# Tuning an antibody against a Clostridium zinc finger protein

The starting design is an antibody Fv modelled against a YgiT-type zinc finger domain protein from Clostridium. Its heavy chain sits on the target's strands, and its light chain mostly on a helical stretch.

Target sequence: MFTDNRGYCEKCKKIRSYTLKEHKIVKELNIGRIEVIELSAHCLTCGELIYSEKVREKNSKEVEQAIMNLQEELEILHMLREVKTSDIIKESSDKEILEEIKSILRDKK

Starting design: VH: EVQLQQSGPELVKPGASVKISCKASGYTFTDYDMNWVKQSHGKNLEWIGLIDPDDGDTRYNQKFKGKATLTVDKSSRTAYMELLSLTSEDSAVYYCARDGDKAPALEVWGAGTTVTVSS VL: DIQMTQTTSSLSASLGDRVTISCRASQDIYNSLHWYQQKPDGTVNLLIFYAKKLRSGVPSRFSGSGSGTDYSLTISNLEQEDIATYFCQQDSDDVLTFGGGTKLEIK

Co-folded model of the target and the binder:
């Protein structure tokens, strides 16, 4: 029986097929909290954790994406605060200001 | 010393079958999967499939299902690949290759078996 | 199937040169990439596994880099024995696939 991936199982002393389990994890960072789905690889033969480069890299990319999303949110909030303290925008609605900020951020990507 | 010794070259007619062998030495045969790889025109490498020598369980590249059959003989520490209904497109060098100690990379390769299909 | 592309099919270099061989995957393979050397006599050696990890016994002038879809093999201080064809291979899914190979010749 084979799955998508294989890795070295320390307990079996052999390359084994593994299955994935999902875990919802909250990570506390100095810029705020992120919530990610973290994967763990488990030997199909004995159930023990397997090191998988694929799984490690997938988890790392999930965290990186969550951090980037949080940073974008913080930048929107910062720009919104600066816009609201400006005399220029006294007559604009909050919706108009938010859409302009979102437009500016999309163009910078 | 870890070695994979493959059987010699085969010259066969279209429509025939051929069975090539890969004898392992220098390691515990049942501890590693055995892979088979086709090399066409001295260039293109294609993975055919693998077999777990411990229980005989196999996985095939879908492209080679019905073409290749992988087996093992534990007592002789030998892996086999049989190719069925040969055509000129099956002319190639065929390698056996063992998994690595710490990764499913192909760490130990045989010298290759040339199969030539001609009328 | 994940397609592996080595756009440079051959290259020529001088002894002592630093050469880089590229490999691109059709989708993210999460560093599940291995590099092989096939000598002119057909002998195949594993050089690098998991994109960057050097196989024991392989000279340190070989190194791997990259992530995502783009990977590279670098050979520094090129030597005569490095005449070979170099293949990348992925095992991120259930079908292993190889790049088309890059033949390296010493000028």
């Amino acid at each position: 029986m084979f799955t998508d991936n294989r890795g070295y199982c320390e307990k079996c002393k052999k390359i084994r097929s593994y299955t994935l389990k999902e875990h919802k994890i909250v990570k506390e960072l100095n810029i705020g909290r992120i919530e990610v789905i973290e994967l763990s690889a488990h030997c199909l033969t004995c159930g023990e954790l397997i090191y998988s480069e694929k799984v490690r890299e997938k988890n790392s990319k999930e965290v990186e994406q969550a951090i980037m999303n949080l940073q974008e949110e913080l930048e929107i909030l910062h720009m919104l605060r600066e816009v609201k303290t400006s005399d220029i925008i006294k007559e604009s609605s909050d919706k108009e200001i938010l859409e302009e900020i979102k437009s500016i951020l999309r163009d910078k990507k | 010393e870890v070695q994979l010794q493959q059987s010699g070259p085969e010259l066969v007619k279209p429509g025939a079958s051929v069975k090539i062998s890969c004898k392992a030495s220098g390691y515990t045969f049942t501890d590693y999967d055995m892979n088979w790889v086709k090399q066409s025109h001295g260039k293109n490498l294609e993975w055919i499939g693998l077999i777990d020598p411990d229980d005989g369980d196999t996985r095939y590249n879908q492209k080679f299902k019905g073409k290749a059959t992988l087996t093992v003989d534990k007592s002789s520490r030998t892996a086999y690949m049989e190719l069925l209904s040969l055509t000129s497109e099956d002319s190639a060098v065929y390698y056996c290759a063992r998994d690595g100690d710490k990764a499913p990379a192909l760490e130990v390769w045989g010298a290759g078996t040339t199969v030539t299909v001609s009328s | 199937d994940i397609q592996m592309t080595q756009t440079t099919s051959s290259l020529s270099a001088s002894l002592g040169d630093r050469v880089t061989i590229s490999c691109r995957a059709s989708q993210d393979i999460y560093n599940s990439l291995h590099w092989y050397q096939q000598k002119p006599d057909g002998t195949v050696n594993l050089l690098i596994f998991y994109a960057k990890k050097l196989r024991s016994g392989v000279p340190s002038r070989f190194s791997g880099s990259g992530s995502g879809t783009d990977y590279s093999l670098t050979i520094s201080n090129l030597e005569q024995e490095d005449i070979a064809t170099y293949f990348c291979q992925q095992d991120s899914d259930d079908v292993l696939t190889f790049g088309g190979g890059t033949k390296l010749e010493i000028k």

Every structure and outcome here comes from computing and comparing predicted interfaces, not from measurement. Residues are numbered sequentially along each chain.

Heavy-chain D33 and D99 form salt bridges with target R6, and heavy-chain D52 with target K14 and R16, while heavy-chain P104 rests against target R6 and I15. Light-chain Y30 lies across target K54, E57, K58 and K61, and light-chain D28 pairs with that last lysine.

Each mutant is built from and compared with the template, the best design so far.

## Heavy-chain D54N and P104T

Q: Does the D54N/P104T mutant lose or gain affinity relative to the template?

A: It loses a great deal of predicted affinity. Heavy-chain D54 only grazes target K14, whereas P104 rests on target R6 and I15. The mutant cannot be placed reliably, so a role for the lost charge or proline's rigidity is conjecture.

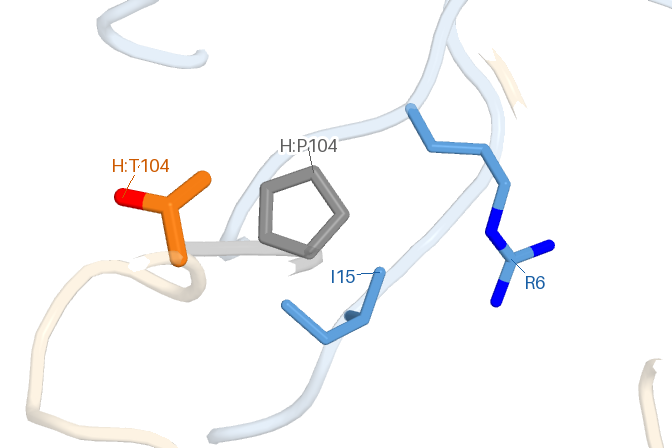
Heavy-chain P104T, with the old side chain gray, the new one orange, and target R6 and I15 blue. Each close-up shows one of several predicted models, with close polar atoms joined by dashes; the text follows the consensus of the predictions, so the two can differ.

## Heavy-chain D99I and light-chain Y50S

Q: Do D99I and Y50S impair binding to the target?

A: Yes, predicted binding is severely impaired. Isoleucine cannot keep heavy-chain D99's salt bridge to target R6, and serine lacks the bulk that light-chain Y50 sets against target E53. Either loss could matter, but no dependable pose emerges.

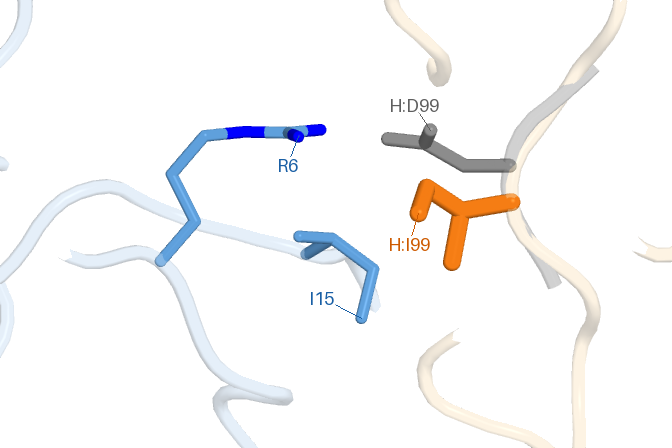
Heavy-chain D99I, laid onto the template's pose, near target R6 and I15.

## Heavy-chain P104V and light-chain Y30F

Q: I need a binder at least as good as the template. Does P104V/Y30F clear that bar?

A: No, it is predicted to fall far short. Valine replaces the proline on target R6 and I15, and light-chain Y30 loses its hydroxyl beside the target helix. With the mutant's position uncertain, the contacts cannot say which matters.

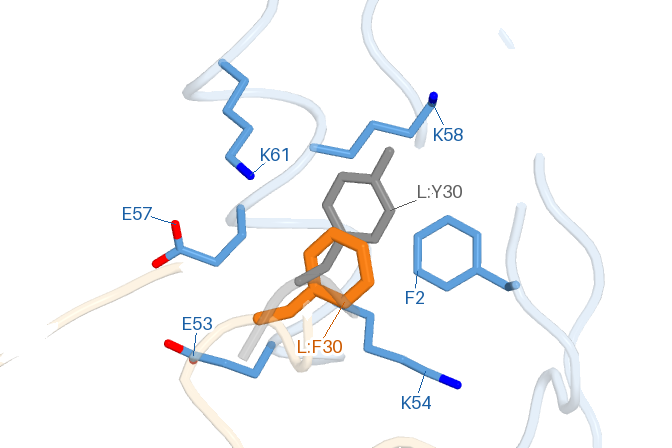
Light-chain Y30F among target F2, E53, K54, E57, K58 and K61.

## Heavy-chain L50V and light-chain Y30R

Q: Is affinity lost or gained with L50V and Y30R?

A: Predicted affinity drops sharply. Heavy-chain L50 scarcely reaches target R6, but light-chain Y30 spans the helix. Arginine there might be repelled by target K54, K58 and K61, though there is no trustworthy pose to check.

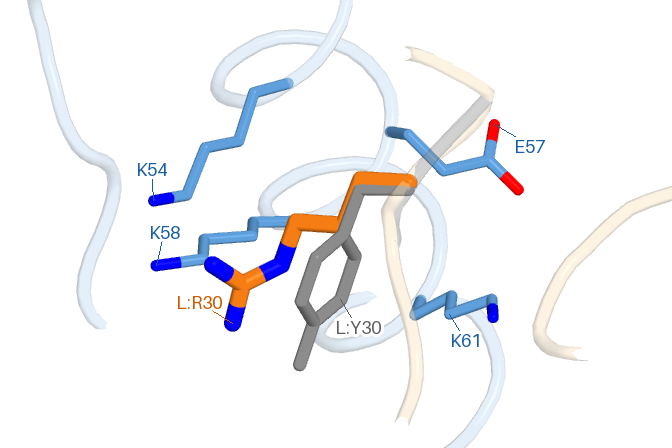
Light-chain Y30R, laid onto the template's pose, beside target K54, E57, K58 and K61.

## Heavy-chain Y32D and R59M

Q: Do Y32D and R59M weaken binding?

A: No, modelled binding stays about the same, and the template is kept. Heavy-chain Y32 and R59 only brush target K14 and T3, respectively. The new aspartate finds no steady partner, and the methionine settles against target F2. Light-chain N31 loses its hold on target E53, perhaps offset by light-chain D94 no longer crowding the like-charged target D4.

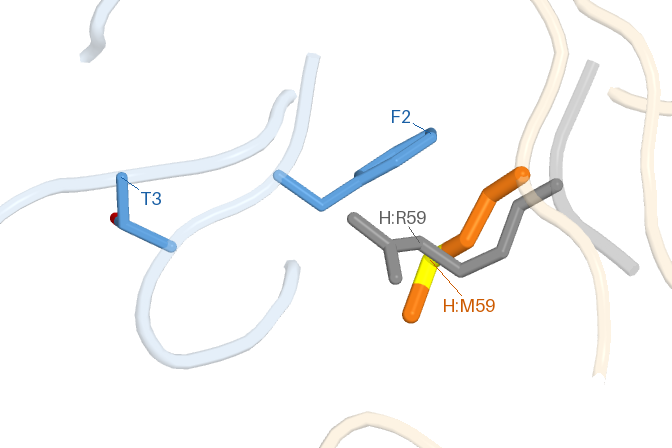
Heavy-chain R59M near target F2 and T3.

## Heavy-chain R59L and D101Y

Q: Is the R59L/D101Y mutant at least as good as the template?

A: Yes, it roughly matches it in prediction, without replacing it. Heavy-chain R59 skims target T3, and D101 skims target Y8 and I15. Neither replacement makes a lasting contact, suggesting that both positions are peripheral here. The previous mutant's light-chain changes recur.

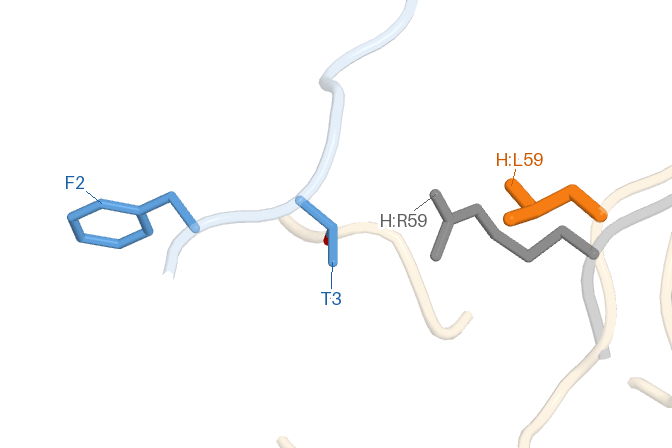
Heavy-chain R59L near target F2 and T3.

## Heavy-chain G100I and P104M

Q: Could you tell me whether G100I/P104M loses or gains affinity?

A: It loses heavily in computed affinity. Both original heavy-chain residues lie by target I15, the glycine only just touching it. No convincing pose results. Glycine and proline often set a loop's shape, so the swaps may distort CDR-H3.

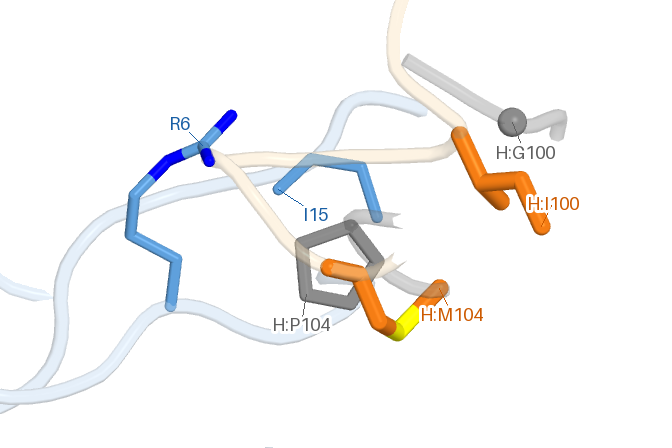
Heavy-chain G100I and P104M, laid onto the template's pose, by target R6 and I15.

## Heavy-chain L50Q and light-chain S92D

Q: Do L50Q and S92D impair binding?

A: Yes, predicted binding is impaired. Heavy-chain position 50 trades a faint touch on target R6 for packing against F2. Light-chain D92 keeps serine's backbone hydrogen bond to target K54 and adds a salt bridge, and light-chain K53 gains one to target E53. Although light-chain N31 loses its hydrogen bond to that glutamate, the contacts do not readily explain the decline.

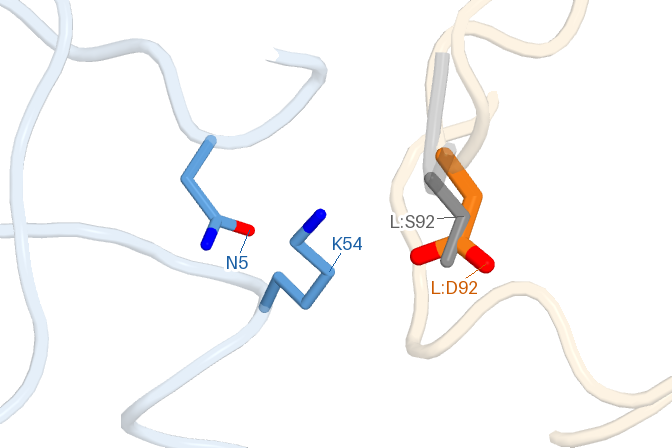
Light-chain S92D beside target N5 and K54.

## Heavy-chain D101E and light-chain N31K

Q: Does D101E/N31K clear the bar set by the template?

A: Yes, it is predicted to surpass it, and becomes the new template. Light-chain N31 hydrogen-bonds to target E53, whereas the longer, positive lysine forms a salt bridge with target E57. Heavy-chain E101 remains marginal, but heavy-chain R59 now engages target R6 and S17, and light-chain Y30 reaches target F2. The new charge pair plausibly helps, though neither swap is tested alone.

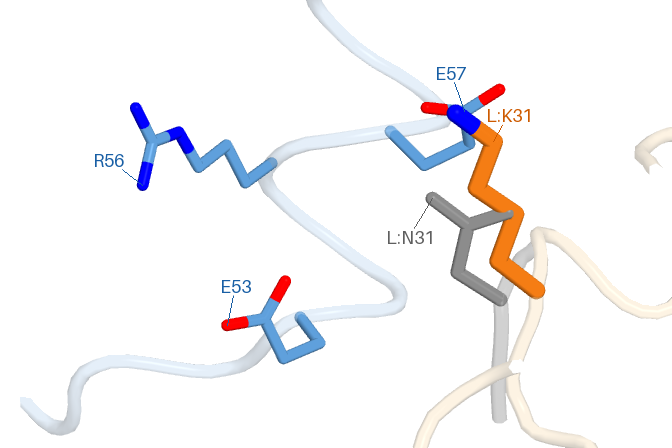
Light-chain N31K with target E53, R56 and E57.

## Heavy-chain D33Y and K102S

Q: Does the D33Y/K102S mutant lose or gain affinity?

A: It loses predicted affinity. Heavy-chain Y33 lies against target R6 and I15 and hydrogen-bonds to S17, but forfeits aspartate's salt bridge to R6. Serine hardly reaches target Y8, where heavy-chain K102 rests. Target K14 also exchanges its bonds to heavy-chain T30 and D52 for a salt bridge with D31. The new contacts apparently do not repay these losses.

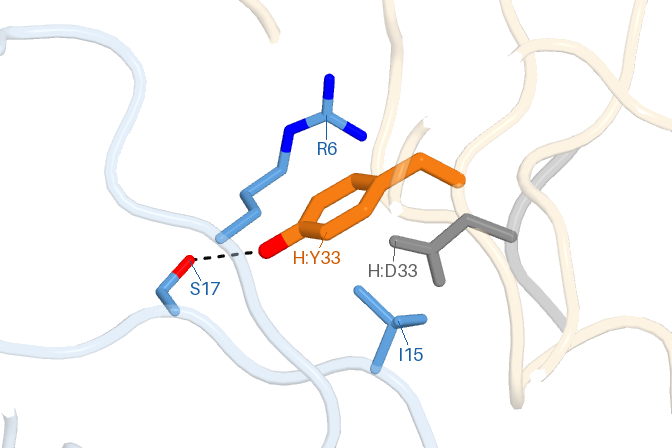
Heavy-chain D33Y with target R6, I15 and S17.

## Heavy-chain D99G and G100S

Q: Does binding suffer with D99G and G100S?

A: Yes, modelled binding weakens. Glycine removes heavy-chain D99's salt bridge to target R6, position 100 still only grazes target I15, and heavy-chain P104 slips off that isoleucine. Heavy-chain D54 gains salt bridges to target K14 and R16, seemingly too little to compensate.

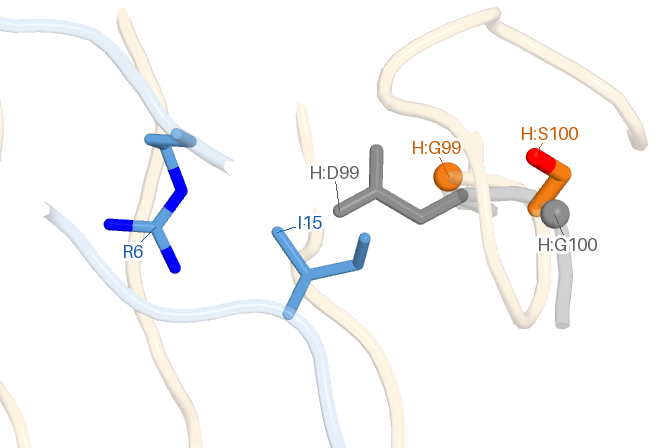
Heavy-chain D99G and G100S near target R6 and I15.

## Heavy-chain K102Y and light-chain S92D

Q: I need to at least match the template. Will K102Y/S92D do?

A: No, it is expected to fall short. Heavy-chain position 102 still leans on target Y8, and light-chain position 92 keeps its backbone hydrogen bond to target K54. These unchanged contacts leave the loss unexplained.

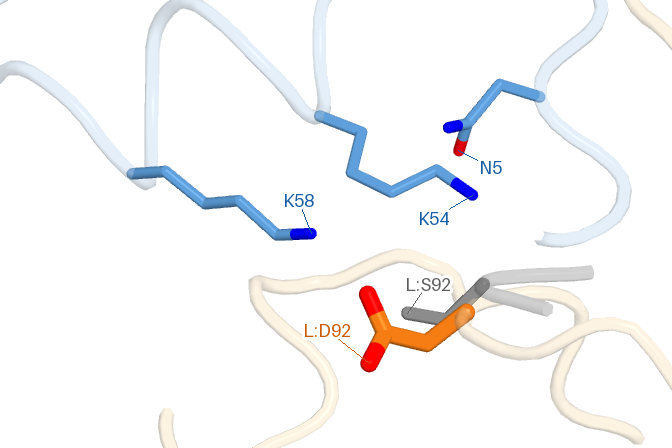
Light-chain S92D with target N5, K54 and K58.

## Light-chain D28F and K31I

Q: Which way does affinity move with D28F and K31I?

A: Predicted affinity falls. Light-chain D28's salt bridge to target K61 disappears, and phenylalanine finds no stable contact. Isoleucine still touches target E57 but cannot pair with its charge as lysine does. This helix seems to prefer complementary charges to hydrophobic bulk.

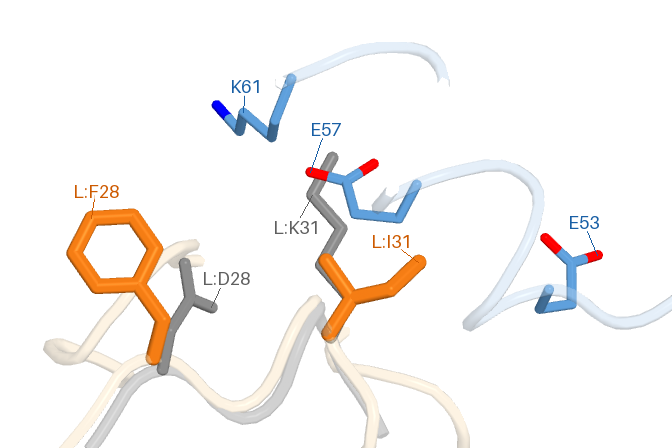
Light-chain D28F and K31I with target E53, E57 and K61.

## Heavy-chain D54E and light-chain S92W

Q: Do D54E and S92W impair binding?

A: No, they improve predicted binding, and this mutant becomes the template. Heavy-chain D54 scarcely reaches target K14, while glutamate, one carbon longer, forms salt bridges with K14 and R16. Light-chain W92 makes its backbone hydrogen bond to target N5 instead of K54 and lies against target K54 and K58, whose long aliphatic stems suit an aromatic ring.

Nearby, light-chain Y30 leaves target F2 and K54 and hydrogen-bonds to K58, while light-chain S32 and D91 gain contacts with target K54. Either swap, or both, may supply the gain.

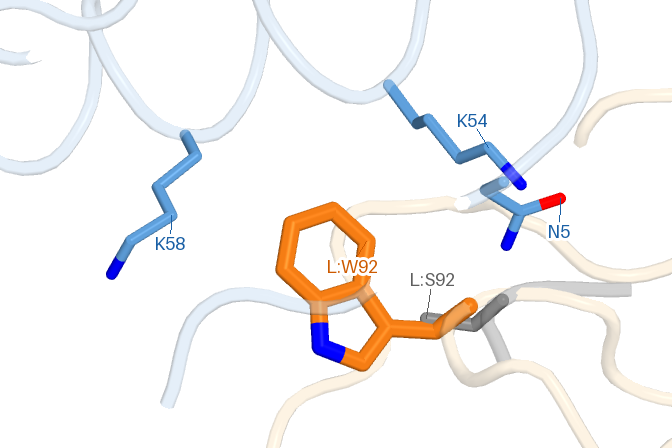
Light-chain S92W with target N5, K54 and K58.

## Heavy-chain D33E and light-chain D94S

Q: Does the D33E/D94S mutant measure up to the template?

A: No, its predicted binding falls far short. Heavy-chain E33 retains the salt bridge to target R6, and light-chain S94 settles on target D4, which the original aspartate only brushes. Light-chain D91 loses a backbone hydrogen bond to target N5, but that hardly explains so large a drop.

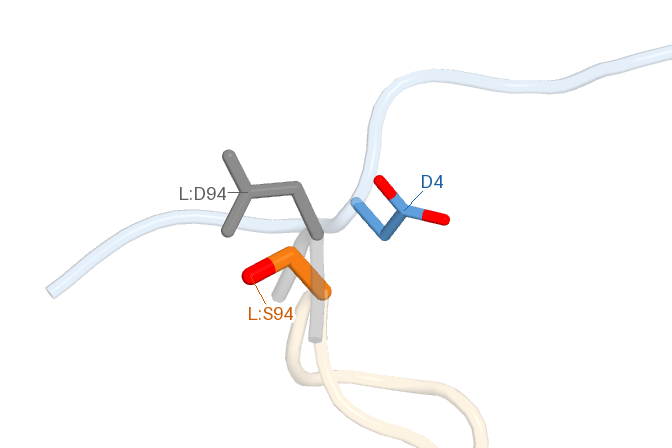
Light-chain D94S beside target D4.

## The final design: heavy-chain D54E and D101E, light-chain N31K and S92W

The best design overall is: VH: EVQLQQSGPELVKPGASVKISCKASGYTFTDYDMNWVKQSHGKNLEWIGLIDPEDGDTRYNQKFKGKATLTVDKSSRTAYMELLSLTSEDSAVYYCARDGEKAPALEVWGAGTTVTVSS VL: DIQMTQTTSSLSASLGDRVTISCRASQDIYKSLHWYQQKPDGTVNLLIFYAKKLRSGVPSRFSGSGSGTDYSLTISNLEQEDIATYFCQQDWDDVLTFGGGTKLEIK

Its predicted binding is far better than the starting design's, with moderate confidence in the modelled interface.

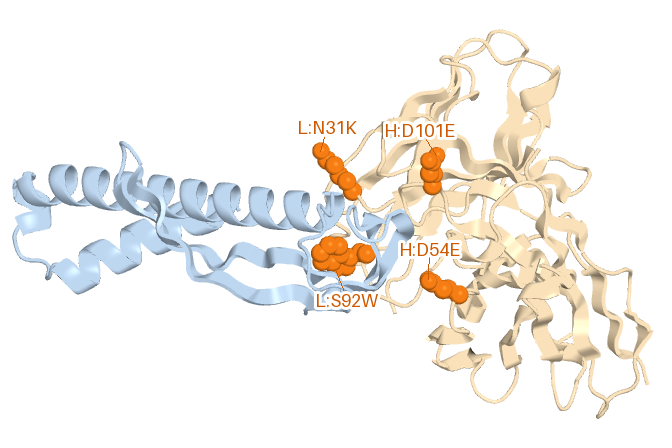
The final complex, with the target pale blue, the binder pale orange and the side chains that differ from the start as orange spheres.

## What this target wants from a binder

On the target's strands, the predictions favor acids facing its basic residues: aspartate at heavy-chain 33 and 99 for target R6, and heavy-chain D52 and E54 for target K14 and R16. They also favor keeping heavy-chain P104 against target I15 and heavy-chain K102 against target Y8.

Along the helix, they favor matched charges, with light-chain D28 facing target K61 and light-chain K31 facing target E57. Aromatic rings complete the fit, with light-chain Y30 and W92 lying along the target's lysines.

Because swaps come in pairs, lessons about single positions remain inferences. Still, the predictions argue against aspartate at light-chain 92, against trading salt bridges for hydrophobic side chains, and against replacing heavy-chain D33, D99 or P104 or light-chain Y30. Even conservative choices such as heavy-chain D33E and light-chain Y30F appear only in mutants predicted to bind far worse.